Researcher: The target is a thioredoxin domain-containing protein, and its sequence is: MRKIVICGAKWCTPCKHVLNTLRVQVEQERPGTTEYIDLQEEPQAIDKYKVYKIPMVILEEDGKPLRSYVGTYPNHLEIVKWLKGELNDRDL
The starting antibody, heavy-chain then light-chain, each numbered straight through from its first residue, is: VH: QVQLVQSGGGVVQPRRSLRLSCAASGFTFSSYAMHWVRQAPGKGLEWVAVIWFDGRNKYYADSVKGRFTVSRDNSKNTLYLQMNSLRAEDTSVYYCARDPNKGSGYFPFDIVLETWGQGTLVTVSS VL: QPVLTQPPSASGSPGQRVTISCSGSSSDKGLFERNWYQQLPGTAPKLLIYSNNKRPSGVPDRFSGSKSGTSASLAISGLQSEDEAVYYCAAGDLALALGVVFGGGTKLTVL

A model of the two together, with the target as the first chain:
Amino acid sequence: MRKIVICGAKWCTPCKHVLNTLRVQVEQERPGTTEYIDLQEEPQAIDKYKVYKIPMVILEEDGKPLRSYVGTYPNHLEIVKWLKGELNDRDL
Amino acid sequence: QVQLVQSGGGVVQPRRSLRLSCAASGFTFSSYAMHWVRQAPGKGLEWVAVIWFDGRNKYYADSVKGRFTVSRDNSKNTLYLQMNSLRAEDTSVYYCARDPNKGSGYFPFDIVLETWGQGTLVTVSS
Amino acid sequence: QPVLTQPPSASGSPGQRVTISCSGSSSDKGLFERNWYQQLPGTAPKLLIYSNNKRPSGVPDRFSGSKSGTSASLAISGLQSEDEAVYYCAAGDLALALGVVFGGGTKLTVL
């Protein structure tokens, strides 16, 4: 099962922007395929996803992180194609 | 070359107000986050506030939240700290400091106070 | 319970090596890099070490830093009388956004 994971924090304005744009767009096309992790509530995610900057967007398949992005992200249409299995993570 | 020159300190009575200034030179002020840090006499350093490069995002220590306001005027290269409802425990030397992180796009986990002002003493006494 | 814990004092003789510890109390201190500041008597603090182990221009290489997990260490080799100062470790904190937490400071005495 493919999903994206977004790591952030409550005070993070760029994180809010990702949640209000990219996440909303992906959920509209593929409901239930995104997860948001607040690092203040779930600090163990820092080690799991090797978080070094936020917001961080992670492509995850069957619980395993494949690729991560900071600063610049694939657009929602590319992410939706990947979620459908129409792209490999290397194509992003 | 990079300089932060502070002004505006002094002796004030409790419950009164004071405004500190920190004039920047030698760098593009609008590209940097700025911080206030204080030190009570004979005590350690205490972080007070940060303001992002554009003046829109501001964060405060719990000890000053609701009483202090950080601001900046990027056209005048000046950082301010408005201190209201002053208390005896606010007596400190106040420092401004430059952070190379401007706070846009992402947040790094390396918060560095590269350059400090000379400090301004604020004494709150009756 | 302090977020960053340092010993209140340290001492050494000229030419010796001294280390100053900095222990983080929460797991996010494993994420945040450690910085160190030197405060000479009557002066503003000065950045001494950033990004755990990097020195700004003008800081001698006898000052070094390291970090392992939530704990960090400052080492001063070839100790000199002018190294007598208070040393603060610092890190960010997820609860403070881009704010900074300082340790209590370590007063270094050169004997």
């Amino acid at each position: 099962m493919r999903k994206i994971v977004i790591c952030g924090a409550k005070w993070c304005t760029p994180c809010k922007h990702v949640l209000n744009t990219l996440r909303v767009q992906v959920e509209q096309e593929r409901p239930g395929t995104t997860e948001y992790i607040d690092l203040q509530e779930e600090p163990q995610a820092i080690d799991k996803y090797k978080v070094y900057k936020i917001p961080m967007v992670i492509l995850e398949e069957d619980g395993k992180p494949l690729r991560s992005y900071v600063g610049t992200y694939p657009n929602h249409l590319e992410i939706v194609k990947w979620l459908k299995g129409e792209l490999n993570d290397r194509d992003l | 070359q990079v300089q932060l020159v502070q002004s505006g300190g002094g002796v004030v009575q409790p419950r009164r107000s004071l405004r500190l200034s920190c004039a920047a030179s030698g760098f593009t002020f609008s590209s940097y986050a700025m911080h206030w840090v204080r030190q009570a006499p004979g005590k350690g350093l205490e972080w007070v506030a940060v303001i992002w490069f554009d003046g829109r995002n501001k964060y405060y220590a719990d000890s000053v939240k609701g009483r202090f306001t950080v601001s900046r005027d990027n056209s005048k290269n000046t950082l301010y700290l408005q201190m209201n409802s002053l208390r005896a425990e606010d007596t400190s030397v106040y420092y401004c400091a430059r952070d190379p992180n401007k706070g846009s796009g992402y947040f790094p986990f390396d918060i560095v106070l590269e350059t400090w002002g000379q400090g301004t003493l604020v004494t709150v006494s009756s | 319970q302090p977020v960053l814990t340092q010993p209140p004092s340290a001492s050494g003789s000229p030419g010796q090596r001294v280390t100053i510890s900095c222990s983080g109390s929460s797991s996010d201190k494993g994420l945040f890099e450690r910085n160190w500041y030197q405060q000479l008597p009557g002066t503003a603090p000065k950045l001494l070490i950033y990004s755990n182990n990097k020195r700004p221009s003008g800081v001698p290489d006898r000052f070094s830093g390291s970090k392992s997990g939530t704990s960090a260490s400052l080492a001063i080799s070839g100790l000199q009388s002018e190294d007598e100062a208070v040393y603060y470790c610092a890190a960010g904190d997820l609860a403070l956004a881009l704010g900074v937490v300082f340790g209590g400071g370590t007063k270094l005495t050169v004997l």
Every structure and outcome we discuss is a model's prediction, and no experiment has tested any of them.
First round: true or false, light-chain p.Leu31Ala/p.Leu94Ser/p.Ala97Ser strengthens predicted binding to the target?

Modeller: False; predicted binding gets weaker, so the starting design is kept. In it, Leu31 in CDR-L1 rests against target Ile46. In CDR-L3, Leu94 covers target Leu39 and Gln40 and hydrogen-bonds through its backbone to Trp11, which Ala97 also touches. With the edits, the model can't place any of the three contacts with confidence. Smaller or more polar side chains probably suit this greasy surface less, but the round can't say which edit matters most.

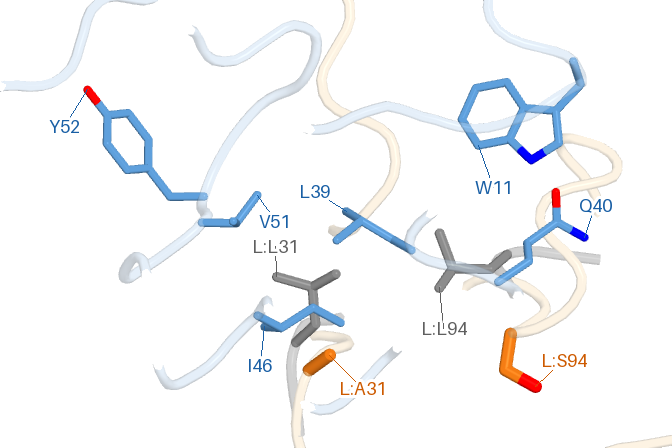
Light-chain p.Leu31Ala and p.Leu94Ser laid onto the earlier design's pose, with old side chains gray, new ones orange, and target residues including Trp11, Leu39, Gln40 and Ile46 blue. The close-ups each come from a single predicted structure, whose polar contacts are dashed; only those that persist from model to model count as bonds in the text.

Researcher: Could you check whether heavy-chain p.Tyr106Leu with light-chain p.Leu94Phe is predicted to give the target a stronger partner than the best design so far?

Modeller: No, a weaker one is expected, and neither edit is kept. Tyr106, in CDR-H3, lies against target Lys53, while light-chain Leu94 has the contacts just described. Neither replacement gets a reliable placement. Leucine lacks the aromatic ring that can sit well beside a lysine, and that may contribute, but the effects of the two edits can't be separated.

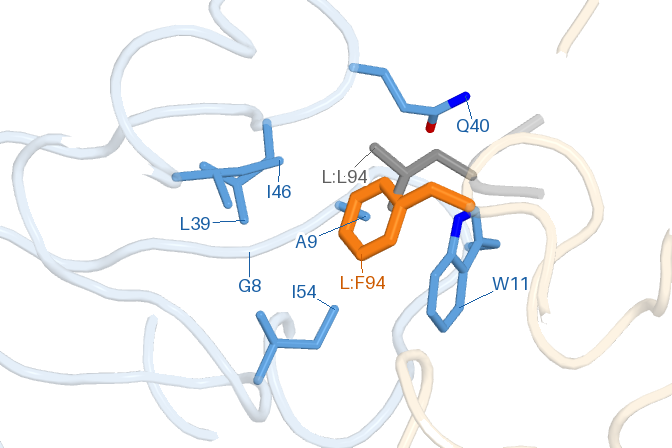
Light-chain p.Leu94Phe near target Trp11, Leu39 and Gln40.

Researcher: Would swapping the best design so far for the heavy-chain p.Phe107Leu, light-chain p.Ala95Gly variant improve our predicted hit?

Modeller: No, it's a predicted setback, and the starting design remains the reference. Phe107, in CDR-H3, touches target Trp11, Cys12, Pro14 and Ile54, and its backbone bonds to that of Ile54. Light-chain Ala95, in CDR-L3, only grazes Gln40. Both contacts become uncertain in the variant. Losing the broad aromatic ring at 107 is a plausible cause, though the glycine comes with it.

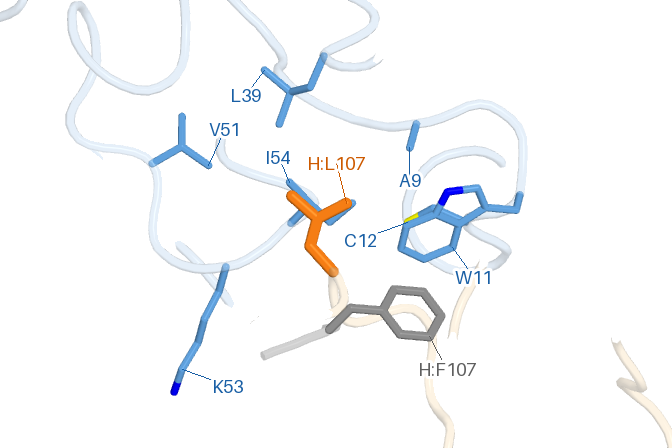
Heavy-chain p.Phe107Leu laid onto the earlier design's pose, near target Trp11, Cys12 and Ile54.

Researcher: Would heavy-chain p.Phe109Leu with light-chain p.Asp28Val/p.Leu94Ile hurt the binder's predicted grip on the target?

Modeller: No, the prediction is that it improves it, and all three edits carry forward. In CDR-H3, Phe109 covers target Val51, Tyr52, Lys53 and Ile54. Leu109 gives up Lys53 but gains a backbone-to-backbone hydrogen bond with Tyr52. Light-chain Ile94 keeps the backbone bond to Trp11 and the contacts with Leu39 and Gln40, and adds packing against Ala9 and Trp11. Position 28, in CDR-L1, has no steady contact before or after. A more compact residue at 109 may fit better, but the credit is shared.

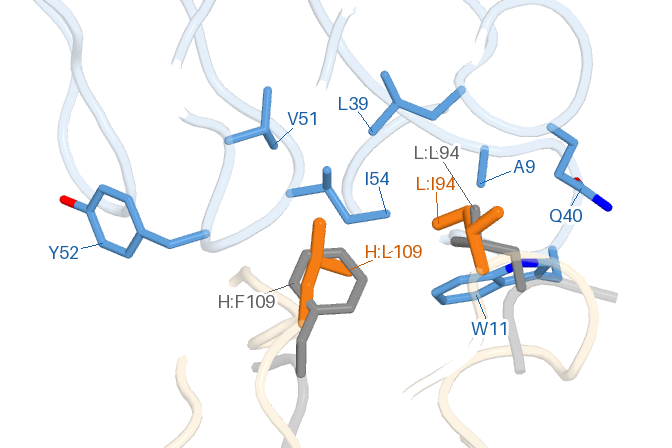
Heavy-chain p.Phe109Leu and light-chain p.Leu94Ile, with target Ala9, Trp11, Val51 and Tyr52 among the residues drawn.

Researcher: Would heavy-chain p.Leu109Phe with light-chain p.Phe32Gly/p.Ile94Leu be a predicted gain or a loss for binding?

Modeller: A loss, and a large one by prediction, so the best design so far keeps Leu109, Phe32 and Ile94. Two of these edits restore starting residues. The third strips the ring from Phe32, a CDR-L1 residue that sits against target Ile46. None of the three altered residues is placed confidently. Glycine has no side chain to cover Ile46, which probably hurts, but the round doesn't isolate it.

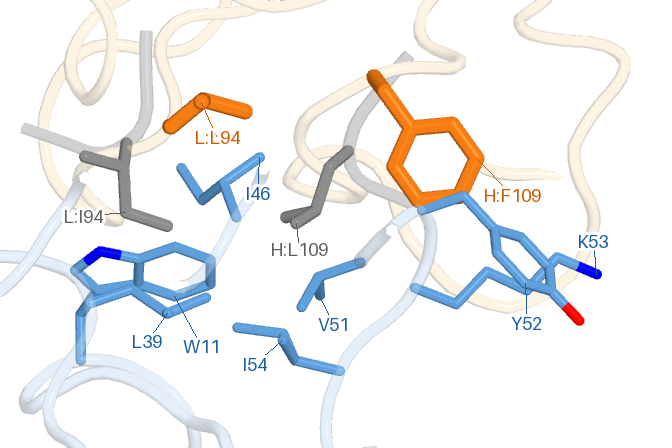
Heavy-chain p.Leu109Phe and light-chain p.Ile94Leu laid onto the earlier design's pose, near target Trp11, Leu39, Val51 and Tyr52.

Researcher: True or false: heavy-chain p.Gly105Asn strengthens predicted binding?

Modeller: True; binding is predicted to improve, and Asn105 joins the best design so far. Gly105, in CDR-H3, makes only marginal contact with target Pro14, Pro55 and Tyr73. The asparagine side chain hydrogen-bonds to the backbone of Gly71 and rests against that residue. As the only edit, it earns the credit: a small polar side chain probably gives the loop a hold that glycine can't.

Researcher: Is light-chain p.Leu98Val predicted to make a stronger partner than the best design so far?

Modeller: No, a weaker one, so Leu98 stays. This CDR-L3 residue lies against target Trp11, and valine still does. The listed contacts therefore don't explain the predicted drop. Valine's smaller side chain may simply cover less of the tryptophan.

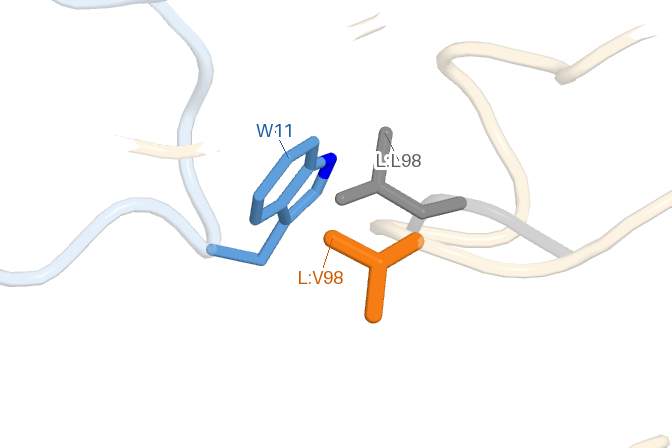
Light-chain p.Leu98Val against target Trp11.

Researcher: Would swapping in heavy-chain p.Leu109Ile improve our predicted hit?

Modeller: No, it's a severe predicted setback, and Leu109 is retained. Leucine here touches target Ile46, Val51 and Tyr52 and shares the backbone bond with Tyr52. Isoleucine keeps all of that and even reaches Ile54, while light-chain Ile94 loses its contact with Ala9. That small change hardly accounts for so large a drop. The two side chains match in size and greasiness, so their different branching may be what matters.

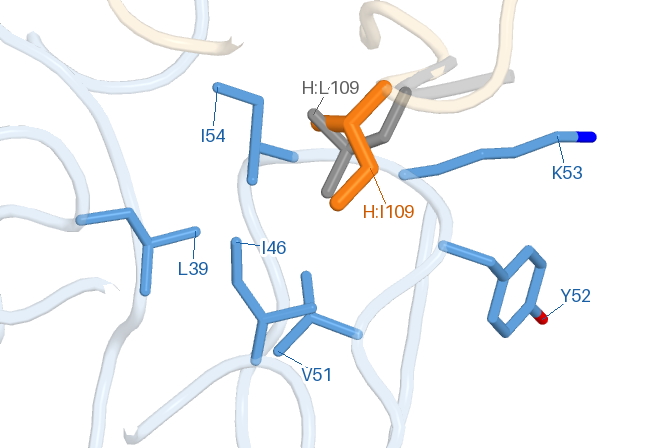
Heavy-chain p.Leu109Ile near target Ile46, Val51, Tyr52 and Ile54.

Researcher: Would heavy-chain p.Tyr59Glu/p.Leu109Ile with light-chain p.Leu98Phe hurt the predicted grip?

Modeller: Yes, it's expected to weaken binding greatly, and no edit is adopted. Tyr59, in CDR-H2, hydrogen-bonds through its side chain to the backbone of target Trp11; Glu59 makes no steady contact. Light-chain Phe98 also loses the Trp11 packing that Leu98 provides. Ile109 keeps the Tyr52 backbone bond, but that edit alone already carries a large predicted penalty, so the harm from the other two can't be sized.

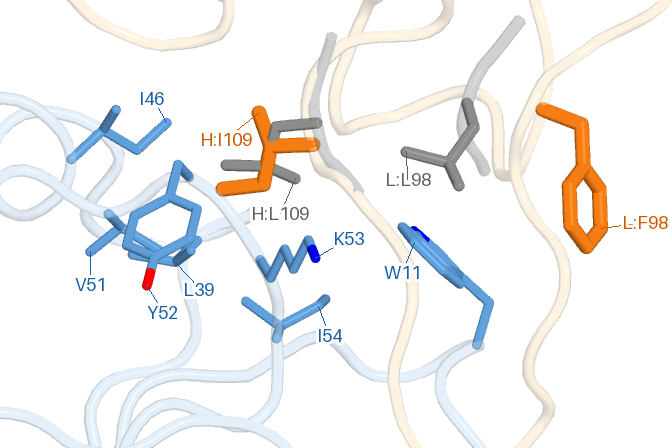
Heavy-chain p.Leu109Ile and light-chain p.Leu98Phe, with target Trp11, Val51, Tyr52 and Ile54 among the residues drawn.

Researcher: Heavy-chain p.Asp110Tyr with light-chain p.Ile94Val/p.Ala95Leu: a predicted gain or a loss?

Modeller: A loss, by prediction, and the best design so far is unchanged. Asp110, at the edge of CDR-H3, just brushes target Tyr52, whereas Tyr110 packs against it. Light-chain Leu95 also gains contact with Trp11, Leu39 and Gln40. Against that, Val94 holds only Trp11, losing its backbone bond and its contacts with Ala9, Leu39 and Gln40, and Ala97 comes away from Trp11. The shorter valine probably reaches less, though the edits aren't separated.

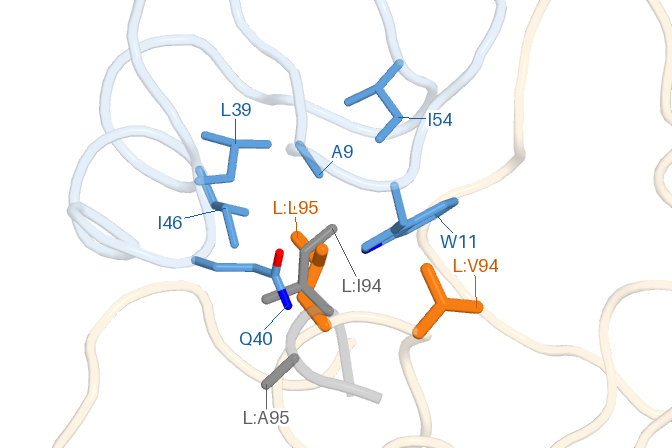
Light-chain p.Ile94Val and p.Ala95Leu near target Ala9, Trp11, Leu39 and Gln40.

Researcher: True or false: heavy-chain p.Pro108Ala with light-chain p.Ile94Leu/p.Ala95Ser strengthens predicted binding?

Modeller: False; predicted binding is essentially unchanged, so the edits aren't carried forward. Pro108, in CDR-H3, skims target Tyr52 and Lys53, and Ala108 settles against Lys53. Light-chain Leu94 keeps the backbone bond to Trp11 and the contact with Leu39 but drops Ala9 and Gln40. Ser95, like Ala95, only grazes Gln40. Leucine and isoleucine are similarly greasy, which may be why this trio holds level.

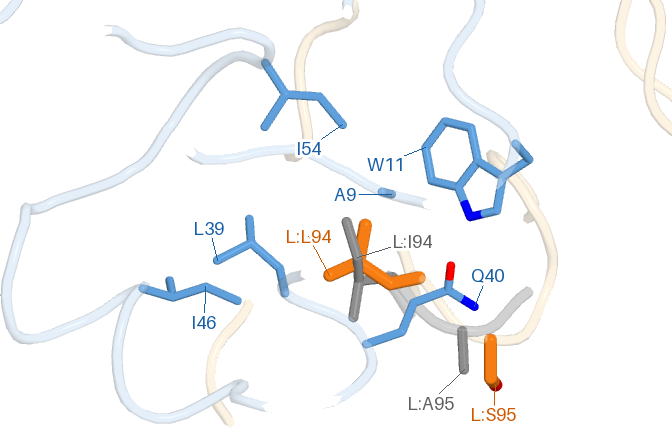
Light-chain p.Ile94Leu and p.Ala95Ser near target Ala9, Trp11, Leu39 and Gln40.

Researcher: Is heavy-chain p.Tyr106Trp with light-chain p.Ala95Asn predicted to be a stronger partner than the best design so far?

Modeller: Yes, a much stronger one by prediction, and both edits carry forward. Trp106 lies against target Lys53 as Tyr106 does, with a larger aromatic surface. Light-chain Asn95 turns a glancing contact with Gln40 into a hydrogen bond, a natural pairing of two polar side chains. Ile94 loses its packing on Trp11 in exchange. How the gain divides between the two edits is unknown.

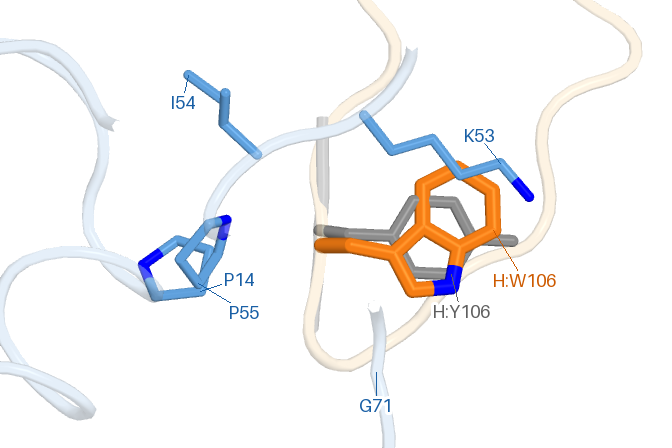
Heavy-chain p.Tyr106Trp near target Lys53, Ile54 and Pro55.

Researcher: Would swapping in heavy-chain p.Phe107Tyr/p.Leu109Phe improve our predicted hit?

Modeller: No, a large setback is predicted, and Phe107 and Leu109 stay. Tyr107 keeps Trp11, Cys12, Pro14 and the backbone bond with Ile54. Phe109 keeps its predecessor's contacts with Ile46, Val51, Tyr52 and Ile54, bond included, and adds Leu39. The one listed loss is the hydrogen bond from heavy-chain Asn57, in CDR-H2, to Thr13. That seems too little to explain the result; extra bulk at 109 may strain the fit, but the pair isn't separated.

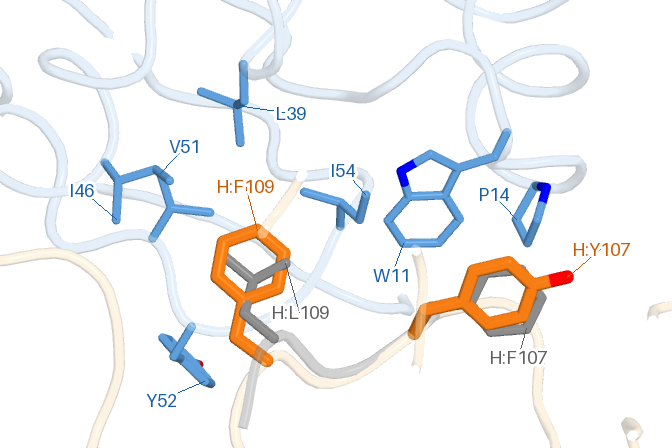
Heavy-chain p.Phe107Tyr and p.Leu109Phe near target Trp11, Pro14, Leu39 and Tyr52.

Researcher: Would heavy-chain p.Asn57Glu/p.Trp106Gly hurt the predicted grip?

Modeller: Yes, it's expected to weaken binding, and neither edit is kept. Glu57 preserves the hydrogen bond to target Thr13 that Asn57 makes. Gly106 merely skims Lys53 and Ile54 where Trp106 packs firmly on Lys53. The lost aromatic surface is the likelier cause, though a contribution from the new negative charge at 57 can't be excluded.

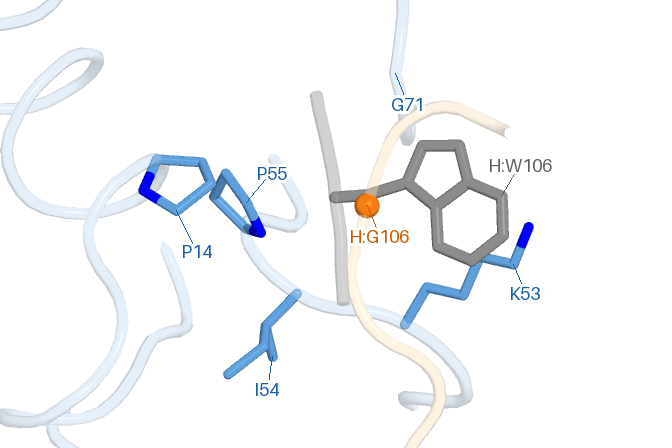
Heavy-chain p.Trp106Gly near target Lys53, Ile54 and Pro55.

Researcher: Would light-chain p.Phe32Ile be a predicted gain or a loss?

Modeller: A loss, by prediction, so Phe32 stays. Both residues sit against target Ile46. Elsewhere, light-chain Asn95 gains packing on Gln40, while heavy-chain Asn57 loses its bond to Thr13. Isoleucine is smaller and has no ring, so it may fill the space beside Ile46 less well.

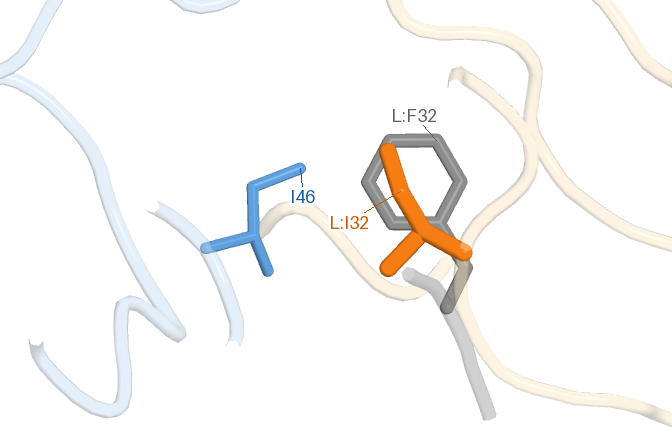
Light-chain p.Phe32Ile beside target Ile46.

Researcher: True or false: heavy-chain p.Pro100Thr with light-chain p.Leu31Tyr/p.Leu98Pro strengthens predicted binding?

Modeller: False; binding is predicted to get weaker, and the best design so far stands. Position 100, in CDR-H3, has no steady contact either way. Light-chain Leu31 has none in the current design, whereas Tyr31 reaches target Pro43, Gln44, Ile46 and Asp47. Pro98 remains against Trp11, but heavy-chain Phe107 loses Cys12. The new contacts evidently don't compensate; proline's rigidity at 98 may be one reason.

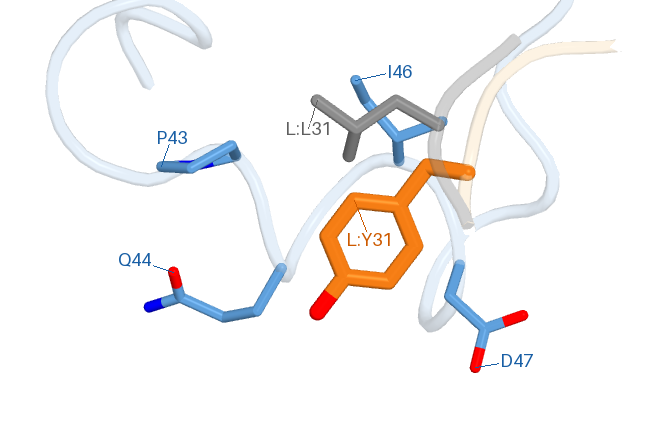
Light-chain p.Leu31Tyr near target Pro43, Gln44, Ile46 and Asp47.

Researcher: Is heavy-chain p.Pro108Ser with light-chain p.Leu31Tyr/p.Leu98Pro predicted to be a stronger partner?

Modeller: No, a weaker one, and none of the three is adopted. Ser108 grazes target Tyr52 and Lys53 just as Pro108 does. Tyr31 gains Ile46 and Asp47, Pro98 stays on Trp11, and light-chain Asn95 adds packing on Gln40. However, heavy-chain Phe107 loses both Cys12 and Pro14. That loss of greasy contact may outweigh the gains, whichever edit causes it.

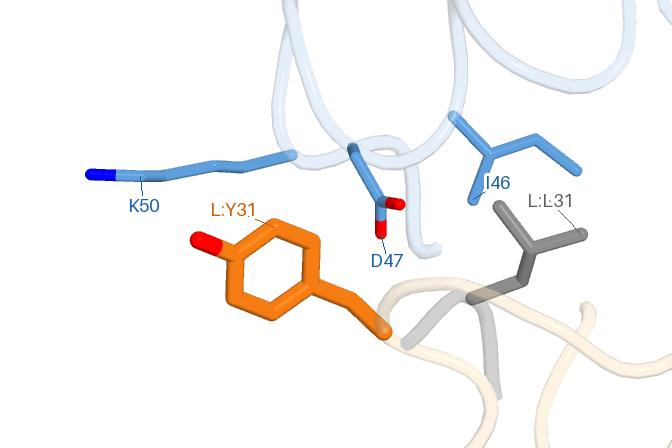
Light-chain p.Leu31Tyr, with the old binder laid onto the new pose, near target Ile46, Asp47 and Lys50.

Researcher: Would swapping in heavy-chain p.Pro108Ser with light-chain p.Leu31Tyr/p.Phe32Leu improve our predicted hit?

Modeller: No, it's a lateral change by prediction, so the best design so far is kept. Tyr31 touches target Ile46, Asp47 and Lys50, while Leu32 only skims Ile46 and Ser108 changes little. Heavy-chain Trp52, in CDR-H2, and light-chain Ile94 gain contact with Trp11. In return, the Asn57 bond to Thr13, the Tyr59 bond to the Trp11 backbone and the Phe107 contact with Cys12 all disappear. Gains and losses appear to offset each other.

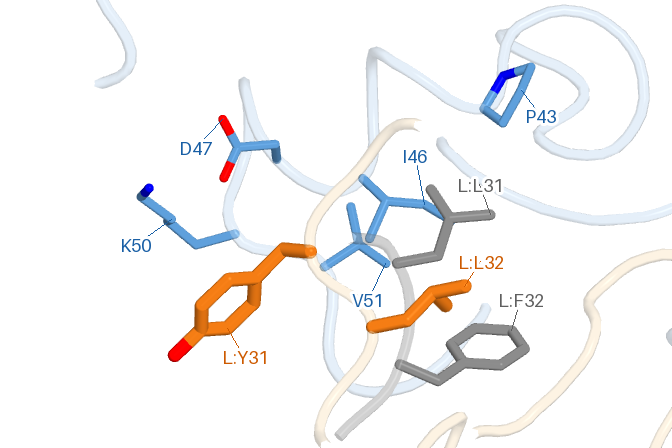
Light-chain p.Leu31Tyr and p.Phe32Leu near target Ile46, Asp47 and Lys50.

Researcher: Which design is best overall, and how does it differ from the start?

Modeller: The best is the one that reached its final form with Trp106 and Asn95, and it's predicted to bind far better than the start. It carries heavy-chain p.Gly105Asn/p.Tyr106Trp/p.Phe109Leu and light-chain p.Asp28Val/p.Leu94Ile/p.Ala95Asn. Its sequence is: VH: QVQLVQSGGGVVQPRRSLRLSCAASGFTFSSYAMHWVRQAPGKGLEWVAVIWFDGRNKYYADSVKGRFTVSRDNSKNTLYLQMNSLRAEDTSVYYCARDPNKGSNWFPLDIVLETWGQGTLVTVSS VL: QPVLTQPPSASGSPGQRVTISCSGSSSVKGLFERNWYQQLPGTAPKLLIYSNNKRPSGVPDRFSGSKSGTSASLAISGLQSEDEAVYYCAAGDINLALGVVFGGGTKLTVL

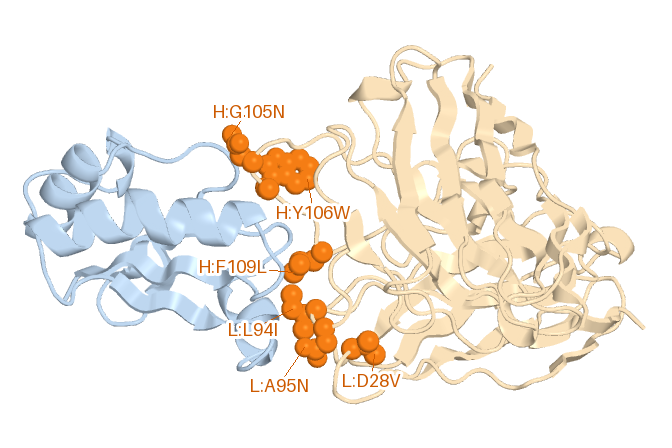
The whole final complex, with the target pale blue, the binder pale orange, and the side chains that differ from the start shown as orange spheres.

Researcher: So what does this target want from a binder?

Modeller: The predictions favor a greasy, aromatic heavy-chain CDR-H3 with polar contacts around it. Position 109 wants leucine against target Val51 and Tyr52: isoleucine alone is heavily penalized, and both rounds that bring phenylalanine back fall far, though in company. Keep phenylalanine at 107 for Trp11, Cys12 and Pro14, since leucine and tyrosine appear only in losing combinations. At 106, favor a large aromatic, ideally tryptophan, beside Lys53, and avoid leucine or glycine. Asparagine at 105, bonding to Gly71, is the clearest single gain.

On the light-chain, position 98 wants leucine against Trp11; valine alone costs binding, and phenylalanine and proline appear only in losing rounds. Phenylalanine at 32 suits Ile46 better than isoleucine does, although leucine is tolerated in one level combination. Position 94 favors isoleucine or leucine, while serine, phenylalanine and valine all sit in weaker variants. Asparagine at 95 looks useful for Gln40, but its gain is shared with Trp106.

In heavy-chain CDR-H2, Asn57 and Tyr59 offer hydrogen bonds to Thr13 and the Trp11 backbone that look worth keeping, though no round tests either alone. Finally, don't just collect contacts: tyrosine at light-chain 31 adds several without any predicted gain.